# Mutating a nanobody against a cysteine methyltransferase

The target was a cysteine methyltransferase from unclassified Candidatus Saccharibacteria, possibly just one domain of it: MPNADFRVRVEKIISQLPADKVTTYGDVAALAGSAYASRVVGGIAHYGNPELPWHRLVNRRGGLAVGFPGGPDVQRQLLLQDGIQCIDNKVVNFEDLRWHPNFL

The starting binder was this nanobody: QVQLQESGGGLVQAGGSLRLSCAASGSIANFLYMGWYRQAPGKLRELVAAINIGGGTYYADSVKGRFTISRDNAKNTVYLQMNSLKAEDTAVYYCNAKKIVSAILVRYWGQGTQVTVSS

A model of the two together, with the target as the first chain:
């Protein structure tokens, strides 16, 4: 069960996500210290601080969230505003856009 | 184009309650997010509470358990119920909303309503 420290770490990681990059639930979970907790990251994102770029959080294959608030088309439009294109609810060039922070 | 009007602020004793309202001049059904920020004198503006288009809520740690955000799409209004008020809750409270208009994220702000909590 994640504690308050895990949520804080997840939010800190998301706050550092570059504007032209995406990340995954699993990558964030691993960076926050609990690689097995990717589903918990999804829950944190759903109820998270809306000033953070949760729309750039995608699954391990670059797929958009079916449960994104307002639906995956809303997530797609927010990504497009960042210059990130999606086709069939997947980020185009996902592996090139996937964030790899230096401190791992 | 959309205007937000706050009401319900005022002076209240510590431990008391207030309910803020934010009435929109148009439909709020398509707003991705509506919320409340506050700013005390000499402090940075901070997000207090938010509700997303799917009904998910967010609260700042300083207000969790005391404040409740809700919305009524039929009345185009969002509410902030503030219970167990403390002196540190004294601030101007601003309603904020965001929606996508022609592929651009647009933010709307109210003019603010003063909340003053006396000891």

Residues are numbered sequentially along each chain, not by an antibody scheme. The site on the target included two loop segments, Gly48 to Glu51 and Gly67 to Gly70. Helices supplied Arg7, His46, Tyr47 and a patch formed by Val74, Gln77, Leu78, Leu80 and Gln81.

All structures and effects on binding described here were computed, not measured. Each variant was made from and compared with the template, the best design up to that point. Mutated residues always belong to the nanobody, and the partners they touch belong to the target.

## Tyr58→Ser/Leu105→Phe

Tyr58, in CDR2, lay against the target's Gly48, Asn49 and Pro50. Leu105, in CDR3, rested on Leu78 and hydrogen-bonded through its backbone to Gln81. Replacing both was predicted to be severely damaging, and no reliable binding pose emerged. Serine may have been too small to cover the loop, or phenylalanine too bulky for the helix.

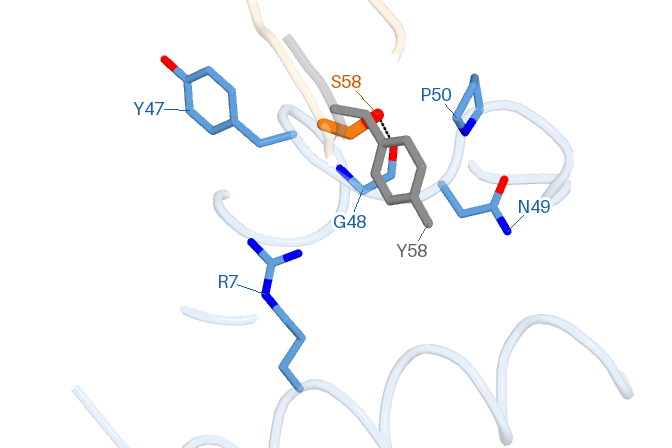
Tyr58→Ser beside the target's Tyr47 to Pro50, with the old side chain in gray, the new one in orange and target residues in blue. The close-ups each come from a single predicted structure, whose polar contacts are dashed; only those that persist from model to model count as bonds in the text.

## Gly56→Leu/Tyr58→Trp

Gly56, in CDR2, only grazed the target's Tyr47, while Tyr58 covered the neighboring loop. This variant ranked lower. Leu56 reached His46 and Tyr47, and Trp58 kept the loop contacts, but the nanobody's Ala50 lost touch with the target's Pro50. The larger ring may have disturbed the fit around that proline.

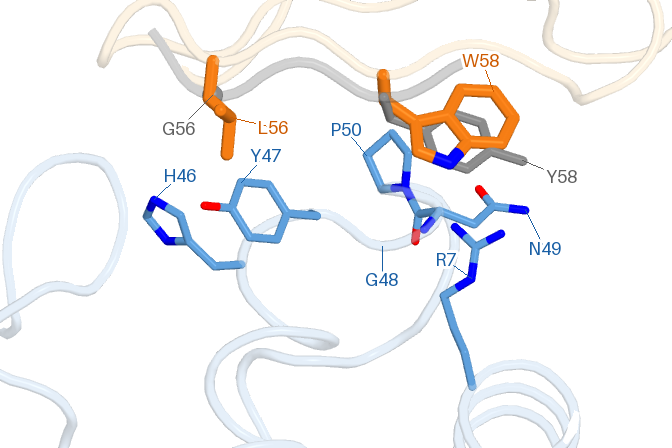
Tyr58→Trp and Gly56→Leu with the target's His46 to Pro50.

## Asn52→Tyr/Ile104→Gln

Asn52, in CDR2, sat against the target's Pro69, and Ile104, in CDR3, brushed Gln81. The calculation strongly disfavored the pair and could not place the nanobody with confidence. Tyrosine plausibly needed more room than position 52 offered, though the glutamine could also have contributed.

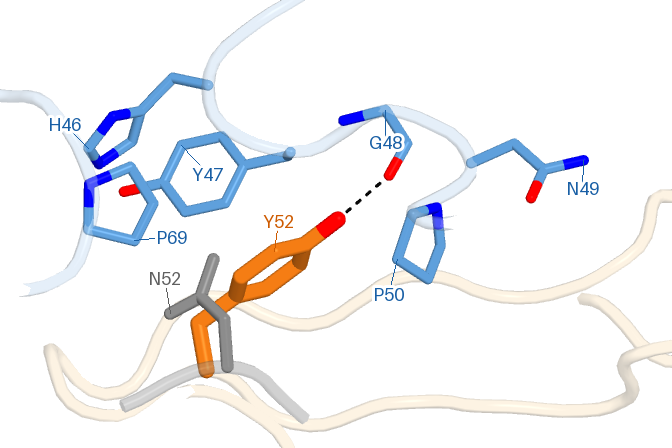
Asn52→Tyr near the target's His46 to Pro50 and Pro69.

## Leu32→Ile/Gly54→Asn

Leu32, in CDR1, touched the target's Val74, while Gly54, in CDR2, hardly reached Pro69. Predicted affinity increased, and this variant became the template. Ile32 preserved the Val74 contact. Asn54 settled against Pro69 and hydrogen-bonded to the backbone of Gly70. A small amide suits an exposed loop backbone, which makes Asn54 the likelier source of the gain, although it was not tested alone.

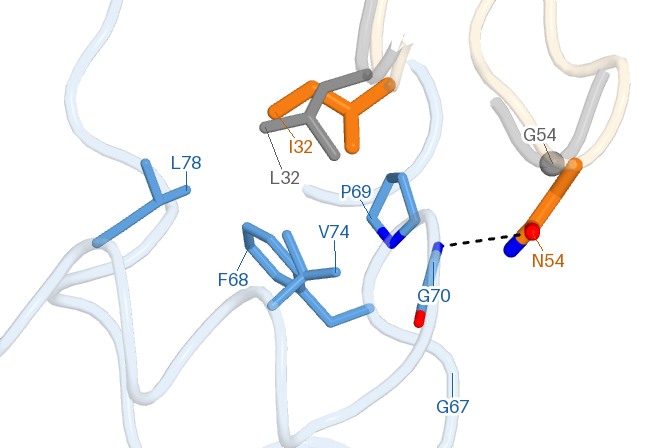
Leu32→Ile and Gly54→Asn with the target's Gly67 to Gly70, Val74 and Leu78.

## Ile53→Leu/Tyr58→Phe

In CDR2, Ile53 leaned on the target's Pro69 and Tyr58 on Gly48 to Pro50. These conservative mutations came out behind in the prediction. Both new residues kept the same partners, but Asn54 lost its hydrogen bond to Gly70. Moving the side-chain branch at position 53 may have nudged its neighbor out of place.

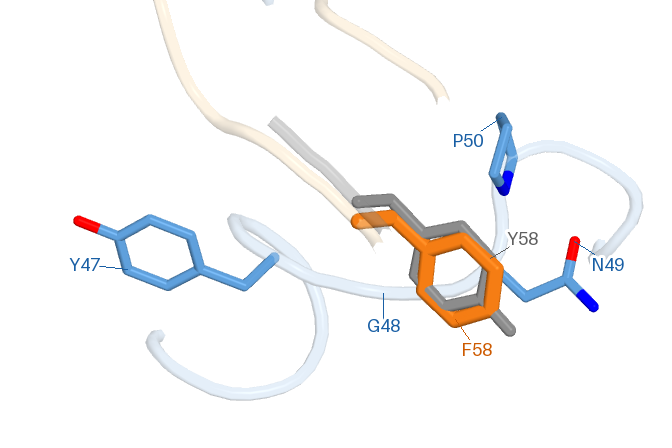
Tyr58→Phe against the target's Tyr47 to Pro50.

## Asn54→Met/Tyr58→Met

Asn54 held the target's Pro69 and Gly70, and Tyr58 held the other loop. With methionine at both positions, predicted affinity decreased sharply and the pose became uncertain. Methionine offers neither an amide for hydrogen bonding nor a flat ring, so the hold on both loops may have weakened.

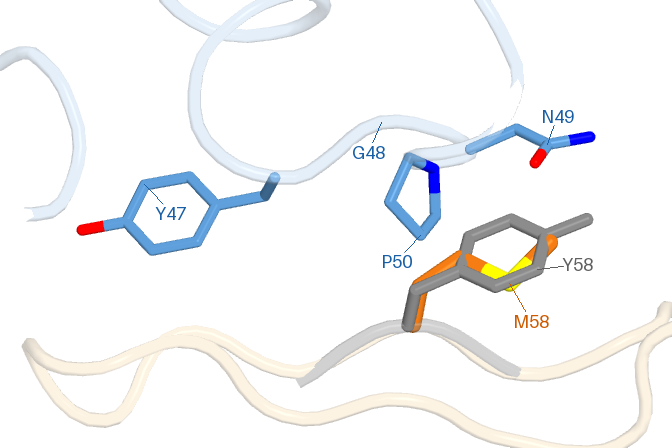
Tyr58→Met, overlaid on the template's pose, beside the target's Tyr47 to Pro50.

## Tyr58→Gln/Ala103→Ile

Tyr58 still covered the target's Gly48 to Pro50, while Ala103, in CDR3, made only glancing contact with Gln77 and Gln81. The variant ranked far lower, with no dependable model of the complex. Losing the ring at position 58 was a possible cause, as was putting a branched hydrophobic residue beside two glutamines.

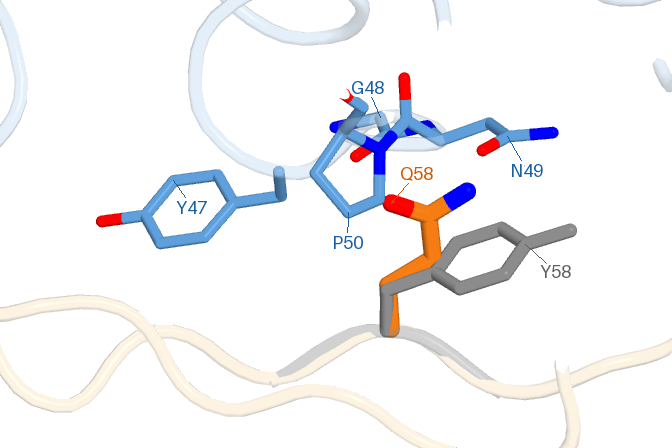
Tyr58→Gln, overlaid on the template's pose, with the target's Tyr47 to Pro50.

## Tyr58→His/Ala103→Asn

The same two residues changed here: Tyr58 on the target's loop and Ala103 at the edge of its helix. This combination was predicted to be advantageous and was carried forward. His58 kept the contacts with Gly48 to Pro50 and added hydrogen bonds to the backbone of Tyr47 and Asn49. The nanobody's Asn52 also gained one to the backbone of the target's His46. Asn103 only skimmed Arg76, Gln77 and Gln81, so the histidine probably mattered more, since it combines a flat ring with nitrogens that can hydrogen-bond.

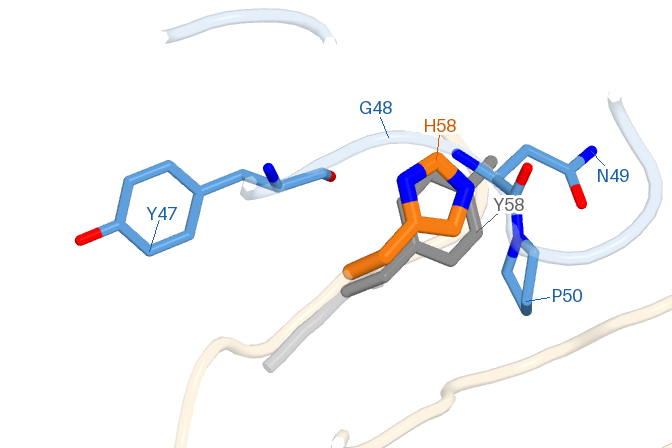
Tyr58→His alongside the target's Tyr47 to Pro50.

## Asn52→Ser/Ile104→Gly

Asn52 now bridged the target's His46 backbone and Pro69, while Ile104 remained marginal at Gln81. Shrinking both was disfavored by the calculation. Ser52 kept Pro69 but not the His46 bond, and the nanobody's Leu105 came away from Leu78, perhaps because glycine loosened CDR3. New hydrogen bonds from the nanobody's Asn54 to the backbone of Gly67 and Phe68 apparently did not compensate.

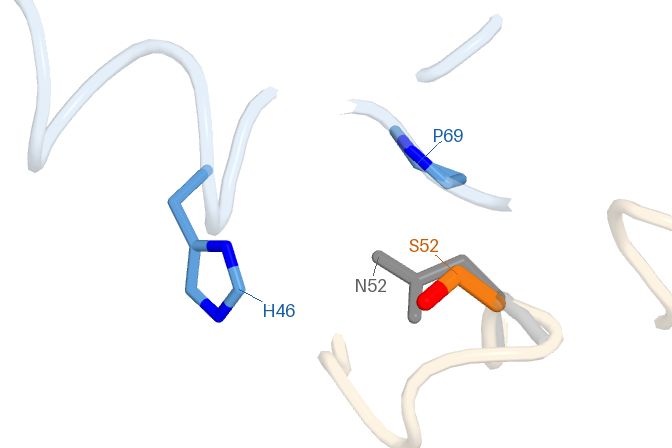
Asn52→Ser with the target's His46 and Pro69.

## Thr57→Ala/Ile100→Leu

Thr57, in CDR2, lightly touched the target's Tyr47, and Ile100, in CDR3, nestled against Val74 and Gln77. The variant came out ahead in the prediction and became the template. Both new residues had the same partners as before, so the contacts did not explain the gain.

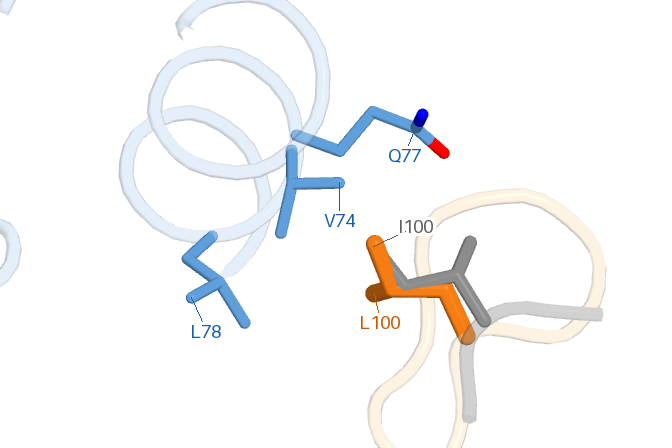
Ile100→Leu facing the target's Val74, Gln77 and Leu78.

## Tyr33→Glu/Arg107→Tyr

Tyr33, in CDR1, lay on the target's Pro50, and Arg107, in CDR3, formed a salt bridge with Glu51. Predicted affinity fell steeply, and no convincing pose remained. The mutations removed a ring from the proline and made the nanobody more negative near a glutamate, and either change could have been costly.

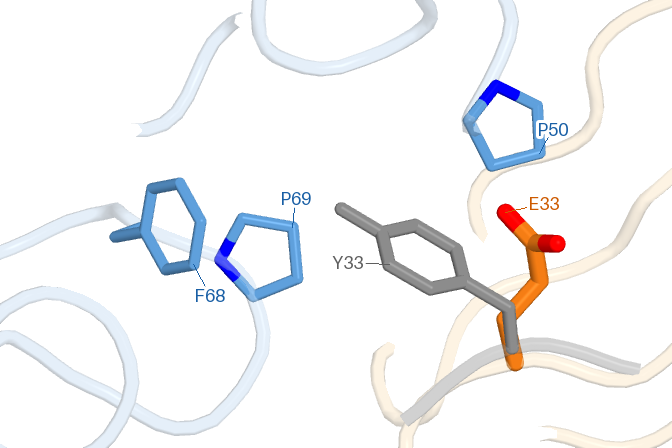
Tyr33→Glu, overlaid on the template's pose, near the target's Pro50, Phe68 and Pro69.

## Phe31→Ile/Gly56→Ile

Phe31, in CDR1, had no consistent partner, and Gly56 scarcely met the target's Tyr47. The calculation favored this variant, making it the template. Ile31 stayed clear of the target, but Ile56 packed against His46 and Tyr47, and the nanobody's Ile32 reached Pro69. In exchange, the Asn52 bond to His46 and the Leu105 bond to Gln81 disappeared, as did a contact between the nanobody's Leu47 and the target's Asn49.

The added hydrophobic packing probably outweighed those losses. Leucine at position 56 had reached the same residues in a lower-ranking variant, so either side-chain shape mattered or the accompanying Trp58 had masked a benefit.

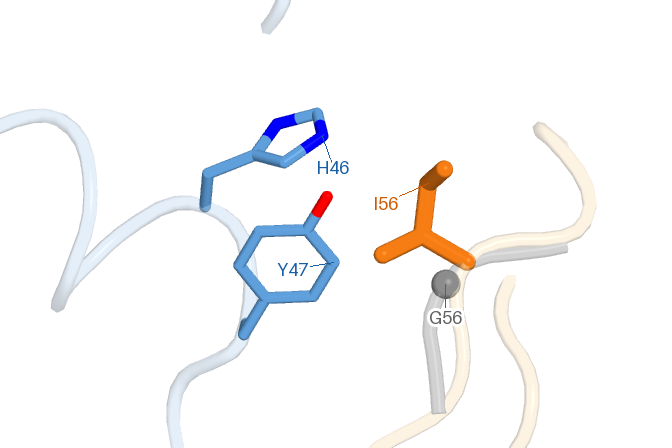
Gly56→Ile next to the target's His46 and Tyr47.

## Ala57→Gln/Leu105→Gly

Ala57 was on the fringe of the target's Tyr47, while Leu105 rested on Leu78. These mutations were predicted to be highly damaging. Gln57 remained peripheral. Gly105 made a backbone hydrogen bond to Gln81 but left Leu78, which the nanobody's Leu100 now touched. The nanobody's Ile32 also lost Pro69 and Val74, and its Lys98 lost a salt bridge to Glu51. Such scattered losses suggest that Leu105 had helped seat the whole interface.

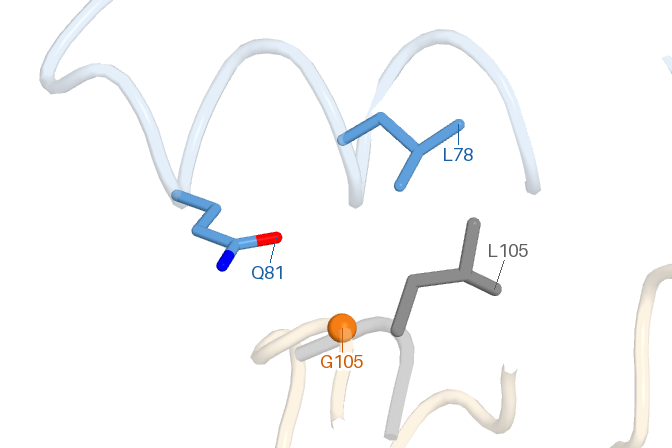
Leu105→Gly by the target's Leu78 and Gln81.

## Leu100→Asp/Arg107→Gln

Leu100 fitted against the target's Val74 and Gln77, and Arg107 paired with Glu51. The variant finished far behind in the prediction, without a trustworthy pose. Aspartate is a poor match for a largely nonpolar patch, and glutamine cannot form a salt bridge, so both mutations may have hurt.

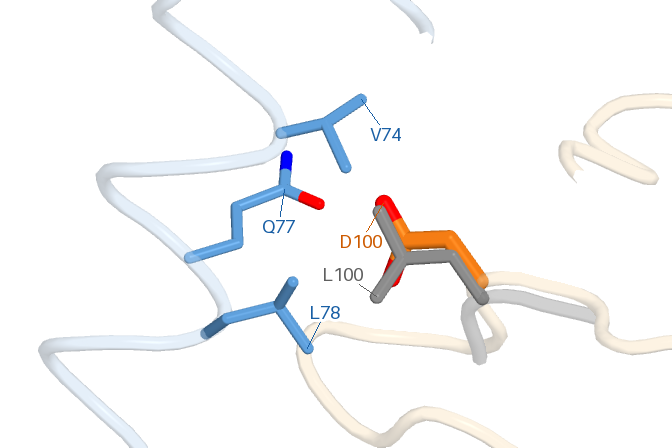
Leu100→Asp near the target's Val74, Gln77 and Leu78.

## His58→Asn/Leu105→Ile

His58 covered the target's Gly48 to Pro50 and bonded to the Tyr47 and Asn49 backbone, while Leu105 met Leu78. The calculation heavily disfavored this pair and gave no firm placement. Asparagine can imitate histidine's hydrogen bonding but not its ring surface, and isoleucine may have fitted the helix less well.

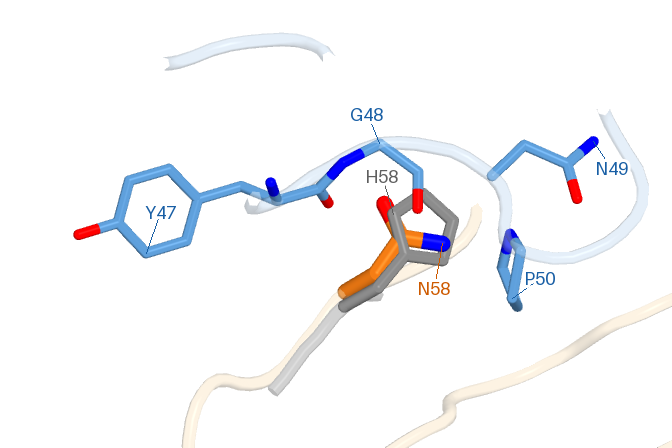
His58→Asn with the target's Tyr47 to Pro50.

## His58→Gln/Lys98→Arg

His58 gripped the target's Tyr47 to Pro50, and Lys98, in CDR3, formed a salt bridge with Glu51. This variant ranked much lower. Arg98 kept the bridge and added a hydrogen bond to the Pro50 backbone. Gln58 touched Tyr47 and Pro50 but lost histidine's backbone bonds, and the nanobody's Ala50 slipped off Pro50. The missing histidine was the likelier cause.

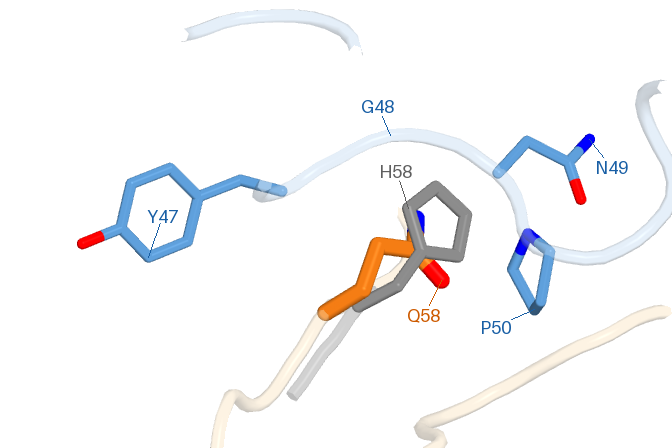
His58→Gln beside the target's Tyr47 to Pro50.

## The final design

The best design was the template produced by Phe31→Ile/Gly56→Ile: QVQLQESGGGLVQAGGSLRLSCAASGSIANIIYMGWYRQAPGKLRELVAAININGIAHYADSVKGRFTISRDNAKNTVYLQMNSLKAEDTAVYYCNAKKLVSNILVRYWGQGTQVTVSS

Relative to the start, it carried Phe31→Ile/Leu32→Ile/Gly54→Asn/Gly56→Ile/Thr57→Ala/Tyr58→His/Ile100→Leu/Ala103→Asn. It ranked far higher in the prediction, with a confidently modelled interface.

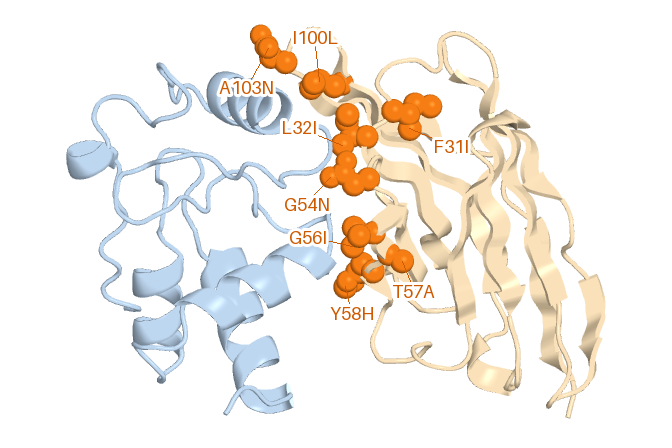
The whole final complex, with the target in pale blue, the nanobody in pale orange and side chains that differ from the start as orange spheres.

## What this target wants from a binder

Because mutations came in pairs, preferences at single positions are inferences. Along the target's His46 to Pro50, the predictions favored a compact, hydrogen-bonding ring at nanobody position 58, supported by Ile56 and by Tyr33 on the proline. Variants with tryptophan or phenylalanine at 58 kept a pose but ranked lower, and every variant without a ring there ranked far lower.

Around the target's Pro69 and Gly70, the predictions favored the nanobody's Asn52, Ile53 and Asn54, which combined packing with a hydrogen bond to the loop backbone. The helix from Val74 to Gln81 was best matched by aliphatic side chains, namely Ile32, Leu100 and Leu105, with Asn103 and Ile104 alongside. The target's Glu51 was met by the nanobody's positive Lys98 and Arg107 and by a hydrogen bond from its framework Tyr37.

The calculation argued against acidic residues at nanobody positions 33 and 100, a bulky ring at 52, glycine at 104, and replacing Leu105 or Arg107.